# Antibody substitutions against a bacterial TRASH domain

The starting design is an antibody Fv, a pair of heavy and light variable domains, set against a bacterial TRASH domain-containing protein.

Target: MTTHKHIFRDPVCGMTTEDPGAFTAYDQDGETYYFCSDHCLAKFKENPHIADKATEGHHEHGHNHSHG

Starting design: VH: EVKLVESGGGLVKPGGSLKLSCAASGFYFSIFDMSWVRQSPEKRLEWVAEVSDDGSDTYYPDTVTGRFTISRDNAKNILYLEMSSLRSEDTAMYYCTRANFSNGGGKLFHYWGQGTLVTVSA VL: DILLTQSPASLSASVGETVTITCRASENIDKDLAWYQQKQGKSPQLLVYNTKMFAEGVPSRFSGSGSDTQFSLKINTLQPEDFGTYYCQHGREYPLTFGGGTKLEIK

Predicted starting complex, target first:
Amino acid sequence: MTTHKHIFRDPVCGMTTEDPGAFTAYDQDGETYYFCSDHCLAKFKENPHIADKATEGHHEHGHNHSHG
Amino acid sequence: EVKLVESGGGLVKPGGSLKLSCAASGFYFSIFDMSWVRQSPEKRLEWVAEVSDDGSDTYYPDTVTGRFTISRDNAKNILYLEMSSLRSEDTAMYYCTRANFSNGGGKLFHYWGQGTLVTVSA
Amino acid sequence: DILLTQSPASLSASVGETVTITCRASENIDKDLAWYQQKQGKSPQLLVYNTKMFAEGVPSRFSGSGSDTQFSLKINTLQPEDFGTYYCQHGREYPLTFGGGTKLEIK
């Protein structure tokens, strides 16, 4: 069994985790975003452009994608 | 990169006033709560003020209530601390901080500036 | 106000040793505890949040633990760059307060 360690980054505040269950997940437009708090999720909902930055330099295959 | 640069510290006599500034860059300033934290000569850390992201709510400990006023200018990305009726125990390095929340983890200070020194002495 | 009591106030240890710093809260703060590292002449830096979650770039030799009123920061295989002062801070309610600090000196 092969596991791939993945860092999930809150696109609002920049906090990170290796455990996405510690963060709040939110699906928008086919993307899953992860937030360290309901506060950060609320700010993202108010201005989703916070997550418009490209994250495509990150190698990630077949995993839930946290994108800021 | 997140950058916080404090200024306005100096030497002031007891009973005097001083206004600190913090220039913020590298992040969306208007979506974060901001705080001031001071460090005494004995190296004790004390949170002394916080202002909400839109400036509508402010919070202070009893040690400075009525003497310190936090404010922000979201158009200029500047955080302020107005201090009046200064006392010798207000002598400290004053840090501008970007506050953050975590679910179940509460309020914390994610990024800190380099600080500006306030000395209150006769 | 919630009082945070750190111990020890200071300690000395050799490179390669493991050290543990503790923080006790005067009332239940659940997991609302952060740790900061301050190196000589520098600003504090966030090290741990939510008791055991790491700020970006923190070495894996650091670990946080605890809940309610008893919390610890452990540094395995101490390195020369780890010396400085460590502070705990609760974010449960206003006023937000810090522990008194633990000064870590490397022999």

Every structure and binding outcome here is computed, and nothing is measured. Numbering runs sequentially along each chain. Residues marked heavy or light are the antibody's, and all others are the target's.

Heavy CDR-H1 rests on Val12, Cys13, Lys43 and Ile50, while heavy Asp53 forms a salt bridge with Lys43. Heavy CDR-H3 reaches Cys13, Met15, Thr24 and the stretch from Cys36 to His39. The light chain meets Arg9, Met15, Thr16 and Ala22.

Each mutant is built on the best design so far, called the parent, and compared with it.

## Mutant 1

Q: Is heavy Phe101His predicted to help or harm binding?

A: Neither, really. This CDR-H3 position lies against the target's helical His39 with either ring, so the more polar histidine apparently does the same job here. The parent stays.

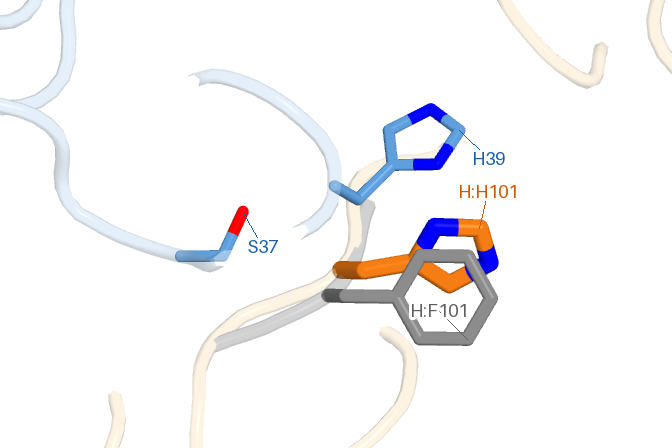
Heavy Phe101His beside Ser37 and His39, with the old side chain gray, the new one orange and target residues blue. The close-ups each come from a single predicted structure, whose polar contacts are dashed; only those that persist from model to model count as bonds in the text.

## Mutant 2

Q: In what direction, if any, would heavy Ser102Gly move predicted binding?

A: It stays put. The CDR-H3 serine only grazes Cys36 and Ser37, and glycine grazes just Ser37. Neighboring heavy Asn103 loses its contacts with Cys36, Ser37 and Asp38, at no evident cost. The substitution is dropped.

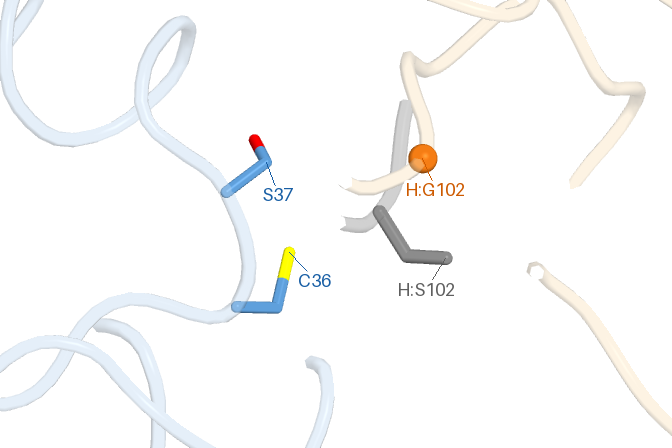
Heavy Ser102Gly with target Cys36 and Ser37.

## Mutant 3

Q: Should the light Asp32His mutant retain, exceed or fall short of the parent's modelled binding?

A: It retains it. Neither residue makes steady target contact from this CDR-L1 position, which probably explains why removing the charge matters little. The parent stays.

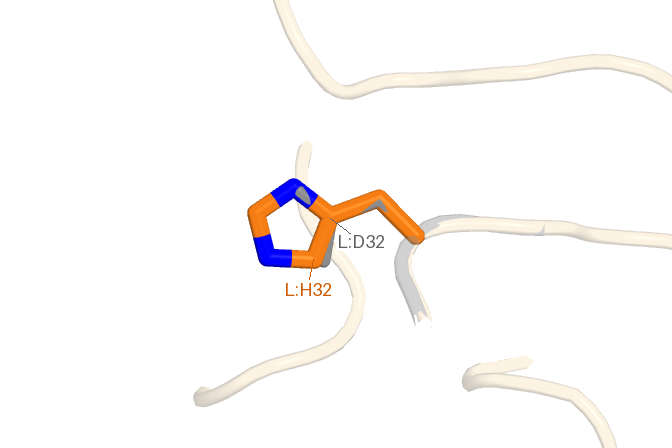
Light Asp32His, with the old binder overlaid on the new pose and no target residue near enough to draw.

## Mutant 4

Q: Does light Tyr49Ile give the target a stronger predicted partner?

A: No, an equivalent one. Isoleucine keeps this framework position against Met15 but cannot make tyrosine's hydrogen bond to the Thr16 backbone. Heavy Asn103 also loses its bond to Asp38. Light Lys52 gains a hydrogen bond to Thr17 and a salt bridge with Asp19, which may compensate. The parent stays.

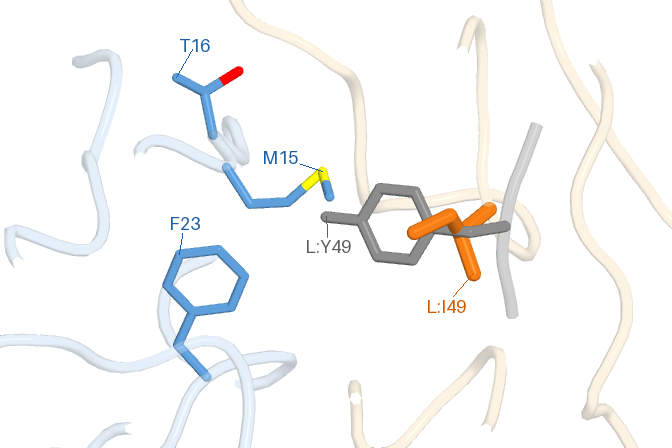
Light Tyr49Ile with target Met15, Thr16 and Phe23.

## Mutant 5

Q: Is computed binding worse or better with light Phe54Leu?

A: Neither; it is essentially unchanged. Both hydrophobic side chains merely brush Thr16 from CDR-L2, so little seems to be at stake. The substitution is not kept.

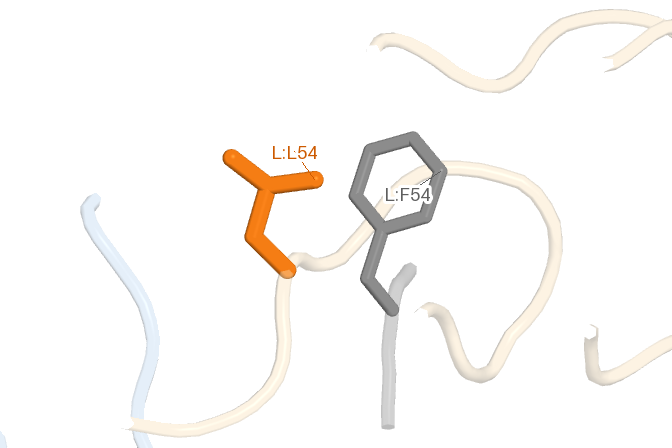
Light Phe54Leu, with no target residue near enough to draw.

## Mutant 6

Q: Does heavy Phe101Asn leave the antibody binding better or worse in the prediction?

A: The two look about equal. Ring contact with His39 gives way to a hydrogen bond between the antibody's backbone and Ser37, plausibly an even trade. The parent stays.

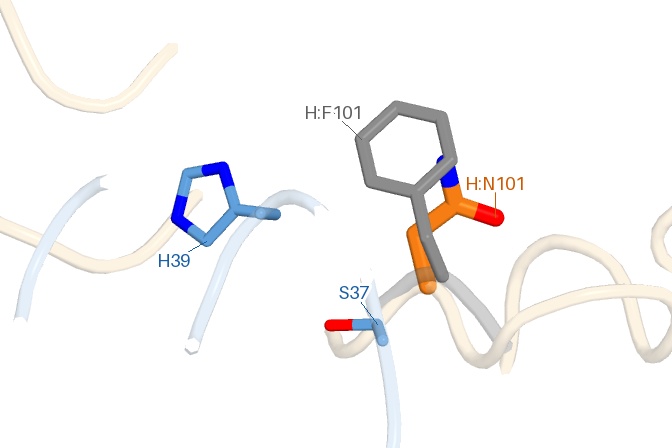
Heavy Phe101Asn with target Ser37 and His39.

## Mutant 7

Q: Is light Met53Leu expected to help or harm binding?

A: Neither. Methionine and leucine are similar in size and hydrophobicity, and each covers Ala22 from CDR-L2. The parent stays.

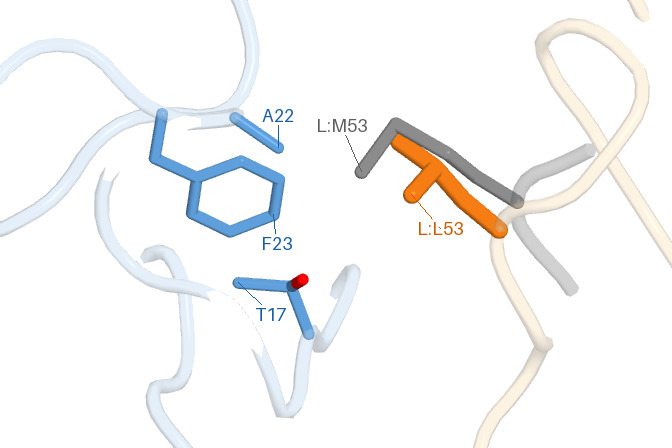
Light Met53Leu with target Thr17, Ala22 and Phe23.

## Mutant 8

Q: Which way, if any, does heavy Ala99Ile move predicted binding?

A: Sharply upward. Yet neither residue steadily touches the target from this CDR-H3 position. The backbone of heavy Ile31 gains a hydrogen bond to Lys43, while three contacts disappear: heavy Asn103 with Cys36, light Leu46 with Met15, and light Tyr49 with Thr16.

These changes do not explain so large a gain, though the bulkier, branched isoleucine may brace the loop. This mutant becomes the parent.

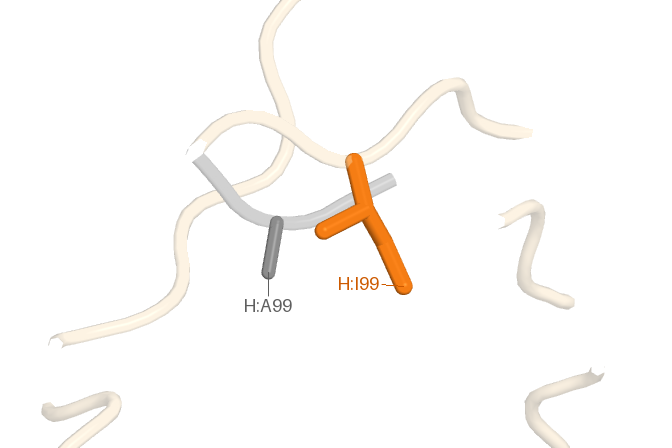
Heavy Ala99Ile, with no target residue near enough to draw.

## Mutant 9

Q: Does heavy Asp53His retain, exceed or fall short of the parent's computed binding?

A: It falls short. The CDR-H2 aspartate pairs its negative charge with Lys43, whereas the mostly neutral histidine hardly reaches that lysine. The lost salt bridge is the likely cause, and aspartate stays.

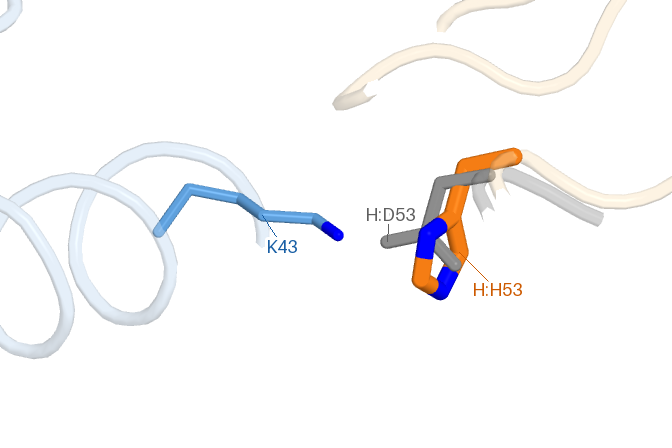
Heavy Asp53His with target Lys43.

## Mutant 10

Q: On this parent, is light Tyr49Ile predicted to make a stronger partner?

A: No, a far weaker one. Tyrosine lies against Met15, but isoleucine now only skims it. Heavy Ile31 loses its bond to Lys43, and heavy Phe101 and heavy Asn103 let go of Ser37. New contacts with Met15, Thr17 and Ala22 evidently do not compensate.

The same substitution is neutral in mutant 4, so its cost appears to depend on heavy Ile99. Tyrosine stays.

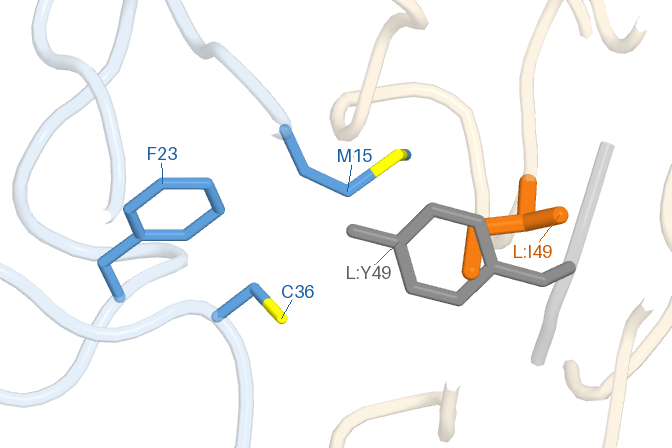
Light Tyr49Ile with target Met15, Phe23 and Cys36.

## Mutant 11

Q: Is modelled binding worse or better with heavy Asp53Trp?

A: Much worse. Tryptophan rests against Lys43 but cannot form a salt bridge. Heavy Ile31 trades its hydrogen bond to Lys43 for simple packing, and light Met53 leaves Phe23, although CDR-H3 gains contacts with Cys36 and Met15. Together with mutant 9, this suggests that Lys43 needs an opposite charge more than a covering ring. The parent stays.

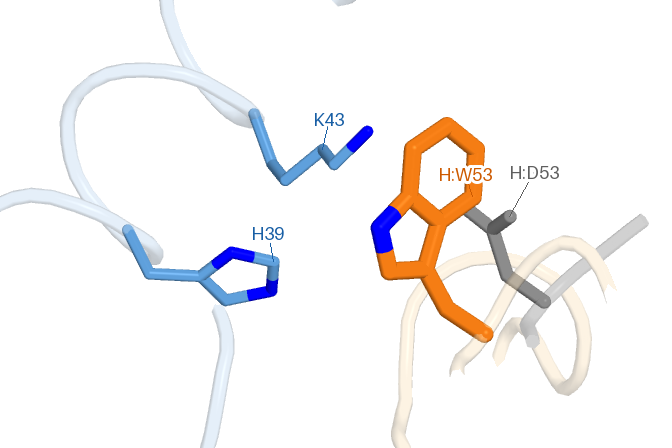
Heavy Asp53Trp with target His39 and Lys43.

## Mutant 12

Q: Does heavy Phe101His leave this parent binding better or worse in the prediction?

A: Better. Histidine preserves both the backbone bond to Ser37 and the packing on His39, and its nitrogen-bearing ring adds a hydrogen bond to His39. Heavy Tyr28 also gains contact with His49, while heavy Ile31 releases Lys43 and Ile50.

The extra bond is absent in mutant 1 and may explain the gain, perhaps because heavy Ile99 positions the loop differently. This mutant becomes the parent.

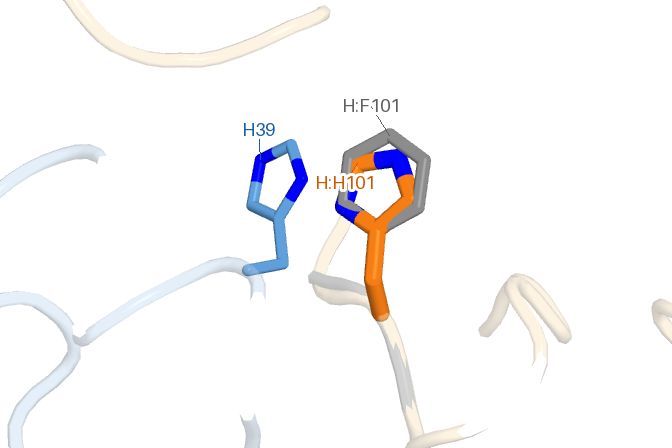
Heavy Phe101His with target His39.

## Mutant 13

Q: Is light Tyr49His predicted to help or harm binding?

A: It harms it. Both rings lie against Met15, so the contacts offer no clear explanation. The smaller, more polar histidine may cover methionine less well. Tyrosine stays.

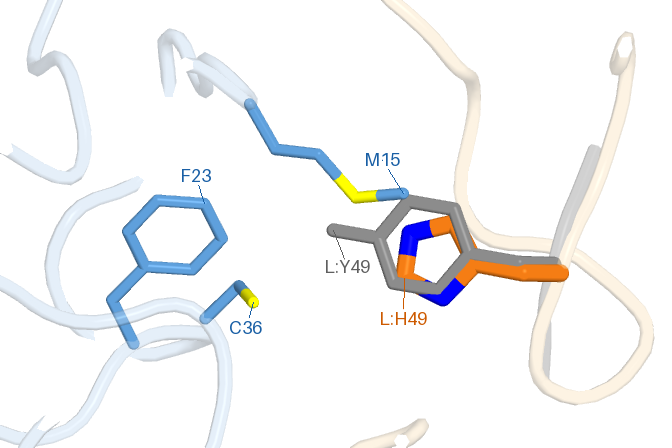
Light Tyr49His with target Met15, Phe23 and Cys36.

## Mutant 14

Q: In what direction, if any, would light Glu56Lys move computed binding?

A: Steeply downward. In this parent, the CDR-L2 glutamate rests on Thr16. Lysine instead brings a positive charge close to Arg9, and heavy Tyr28 loses His49. Repulsion is the likely problem, since the starting design's salt bridge to Arg9 is already absent in the parent. Glutamate stays.

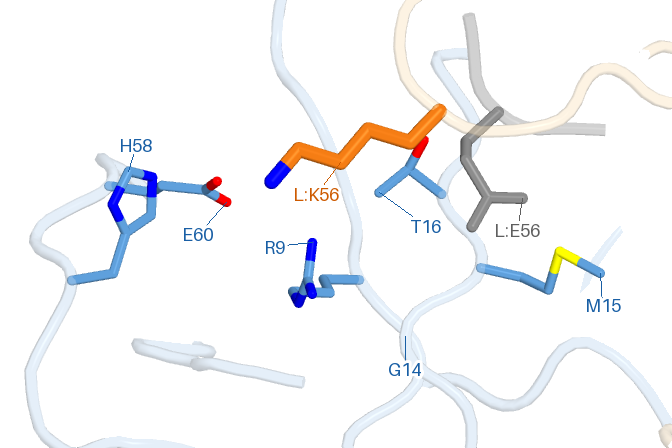
Light Glu56Lys with target residues including Arg9, Met15 and Thr16.

## Mutant 15

Q: Does heavy Phe32Val retain, exceed or fall short of the parent's predicted binding?

A: It falls far short. The CDR-H1 phenylalanine spans Val12 and Cys13 on a target loop, while valine scarcely reaches Val12. Light Met53 also loses Phe23. Heavy Arg98 gains packing on Cys13 and heavy Ile31 on Ile50, but these apparently cannot replace the large hydrophobic ring. The parent stays.

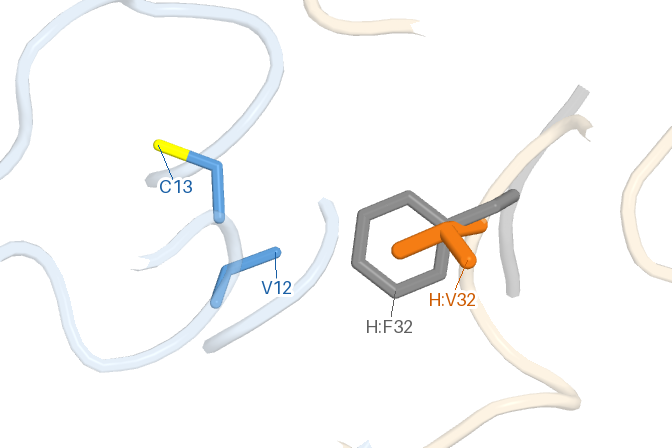
Heavy Phe32Val with target Val12 and Cys13.

## Mutant 16

Q: Does heavy His110Thr give the target a stronger modelled partner?

A: No, a weaker one. Both residues touch Met15 from CDR-H3, while heavy Tyr28 loses His49 and heavy Ile31 gains Ile50. The cause is unclear, although threonine offers methionine less surface than a ring does. Histidine stays.

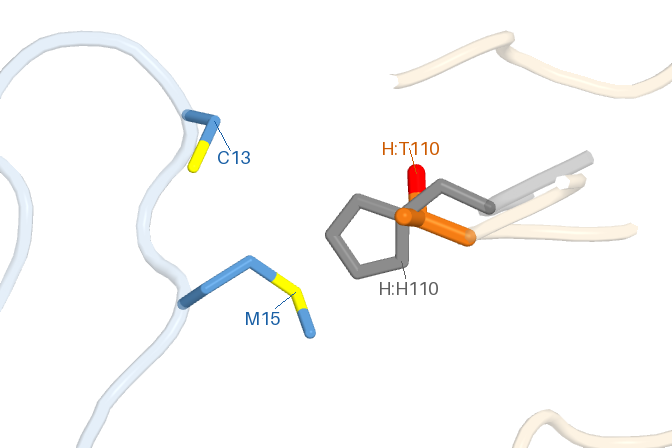
Heavy His110Thr with target Cys13 and Met15.

## Mutant 17

Q: Is predicted binding worse or better with heavy Asn103Tyr?

A: Far worse. The CDR-H3 asparagine nestles against Ser37 and hydrogen-bonds to the Asp38 backbone. Tyrosine only brushes Thr24, Cys36, Ser37 and Asp38, though heavy Ile31 gains Ile50. The ring is probably too bulky for a spot that suits a small amide. The parent stays.

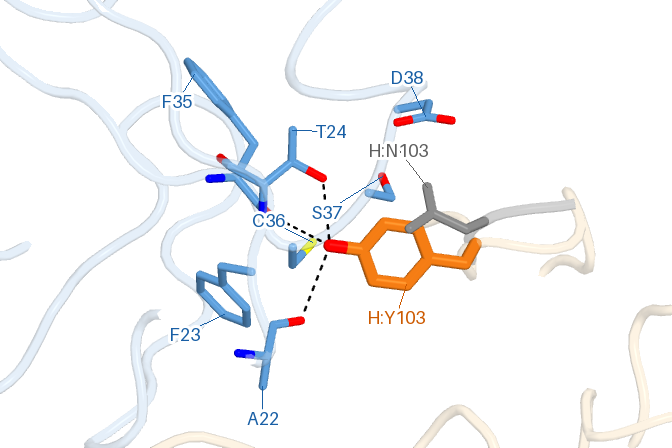
Heavy Asn103Tyr with target residues including Thr24, Cys36, Ser37 and Asp38.

## What the target wants

The best design is mutant 12, carrying heavy Ala99Ile and heavy Phe101His. It is predicted to bind far better than the starting design, with moderate confidence in the modelled interface.

Final design: VH: EVKLVESGGGLVKPGGSLKLSCAASGFYFSIFDMSWVRQSPEKRLEWVAEVSDDGSDTYYPDTVTGRFTISRDNAKNILYLEMSSLRSEDTAMYYCTRINHSNGGGKLFHYWGQGTLVTVSA VL: DILLTQSPASLSASVGETVTITCRASENIDKDLAWYQQKQGKSPQLLVYNTKMFAEGVPSRFSGSGSDTQFSLKINTLQPEDFGTYYCQHGREYPLTFGGGTKLEIK

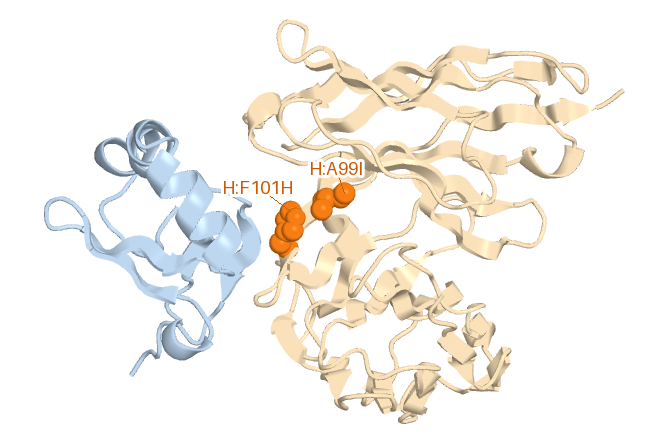
The final complex, with the target pale blue, the binder pale orange and the substituted side chains as orange spheres.

The predictions favor isoleucine at heavy 99, despite its lack of steady target contact. Alongside it, they favor a hydrogen-bonding ring at heavy 101 for His39 and a compact amide at heavy 103 for Ser37 and Asp38. Val12 and Cys13 suit the large hydrophobic ring of heavy Phe32, Met15 suits the rings of light Tyr49 and heavy His110, and Lys43 suits the negative charge of heavy Asp53. Heavy Tyr28, heavy Arg98 and heavy Asn100 also contact the target, but are untested.

The predictions disfavor a positive charge at light 56 near Arg9, loss of the acid facing Lys43, a bulky ring at heavy 103, and smaller side chains against Val12, Cys13 or Met15. These preferences can depend on the parent, as light 49 and heavy 101 both show once heavy Ile99 is present.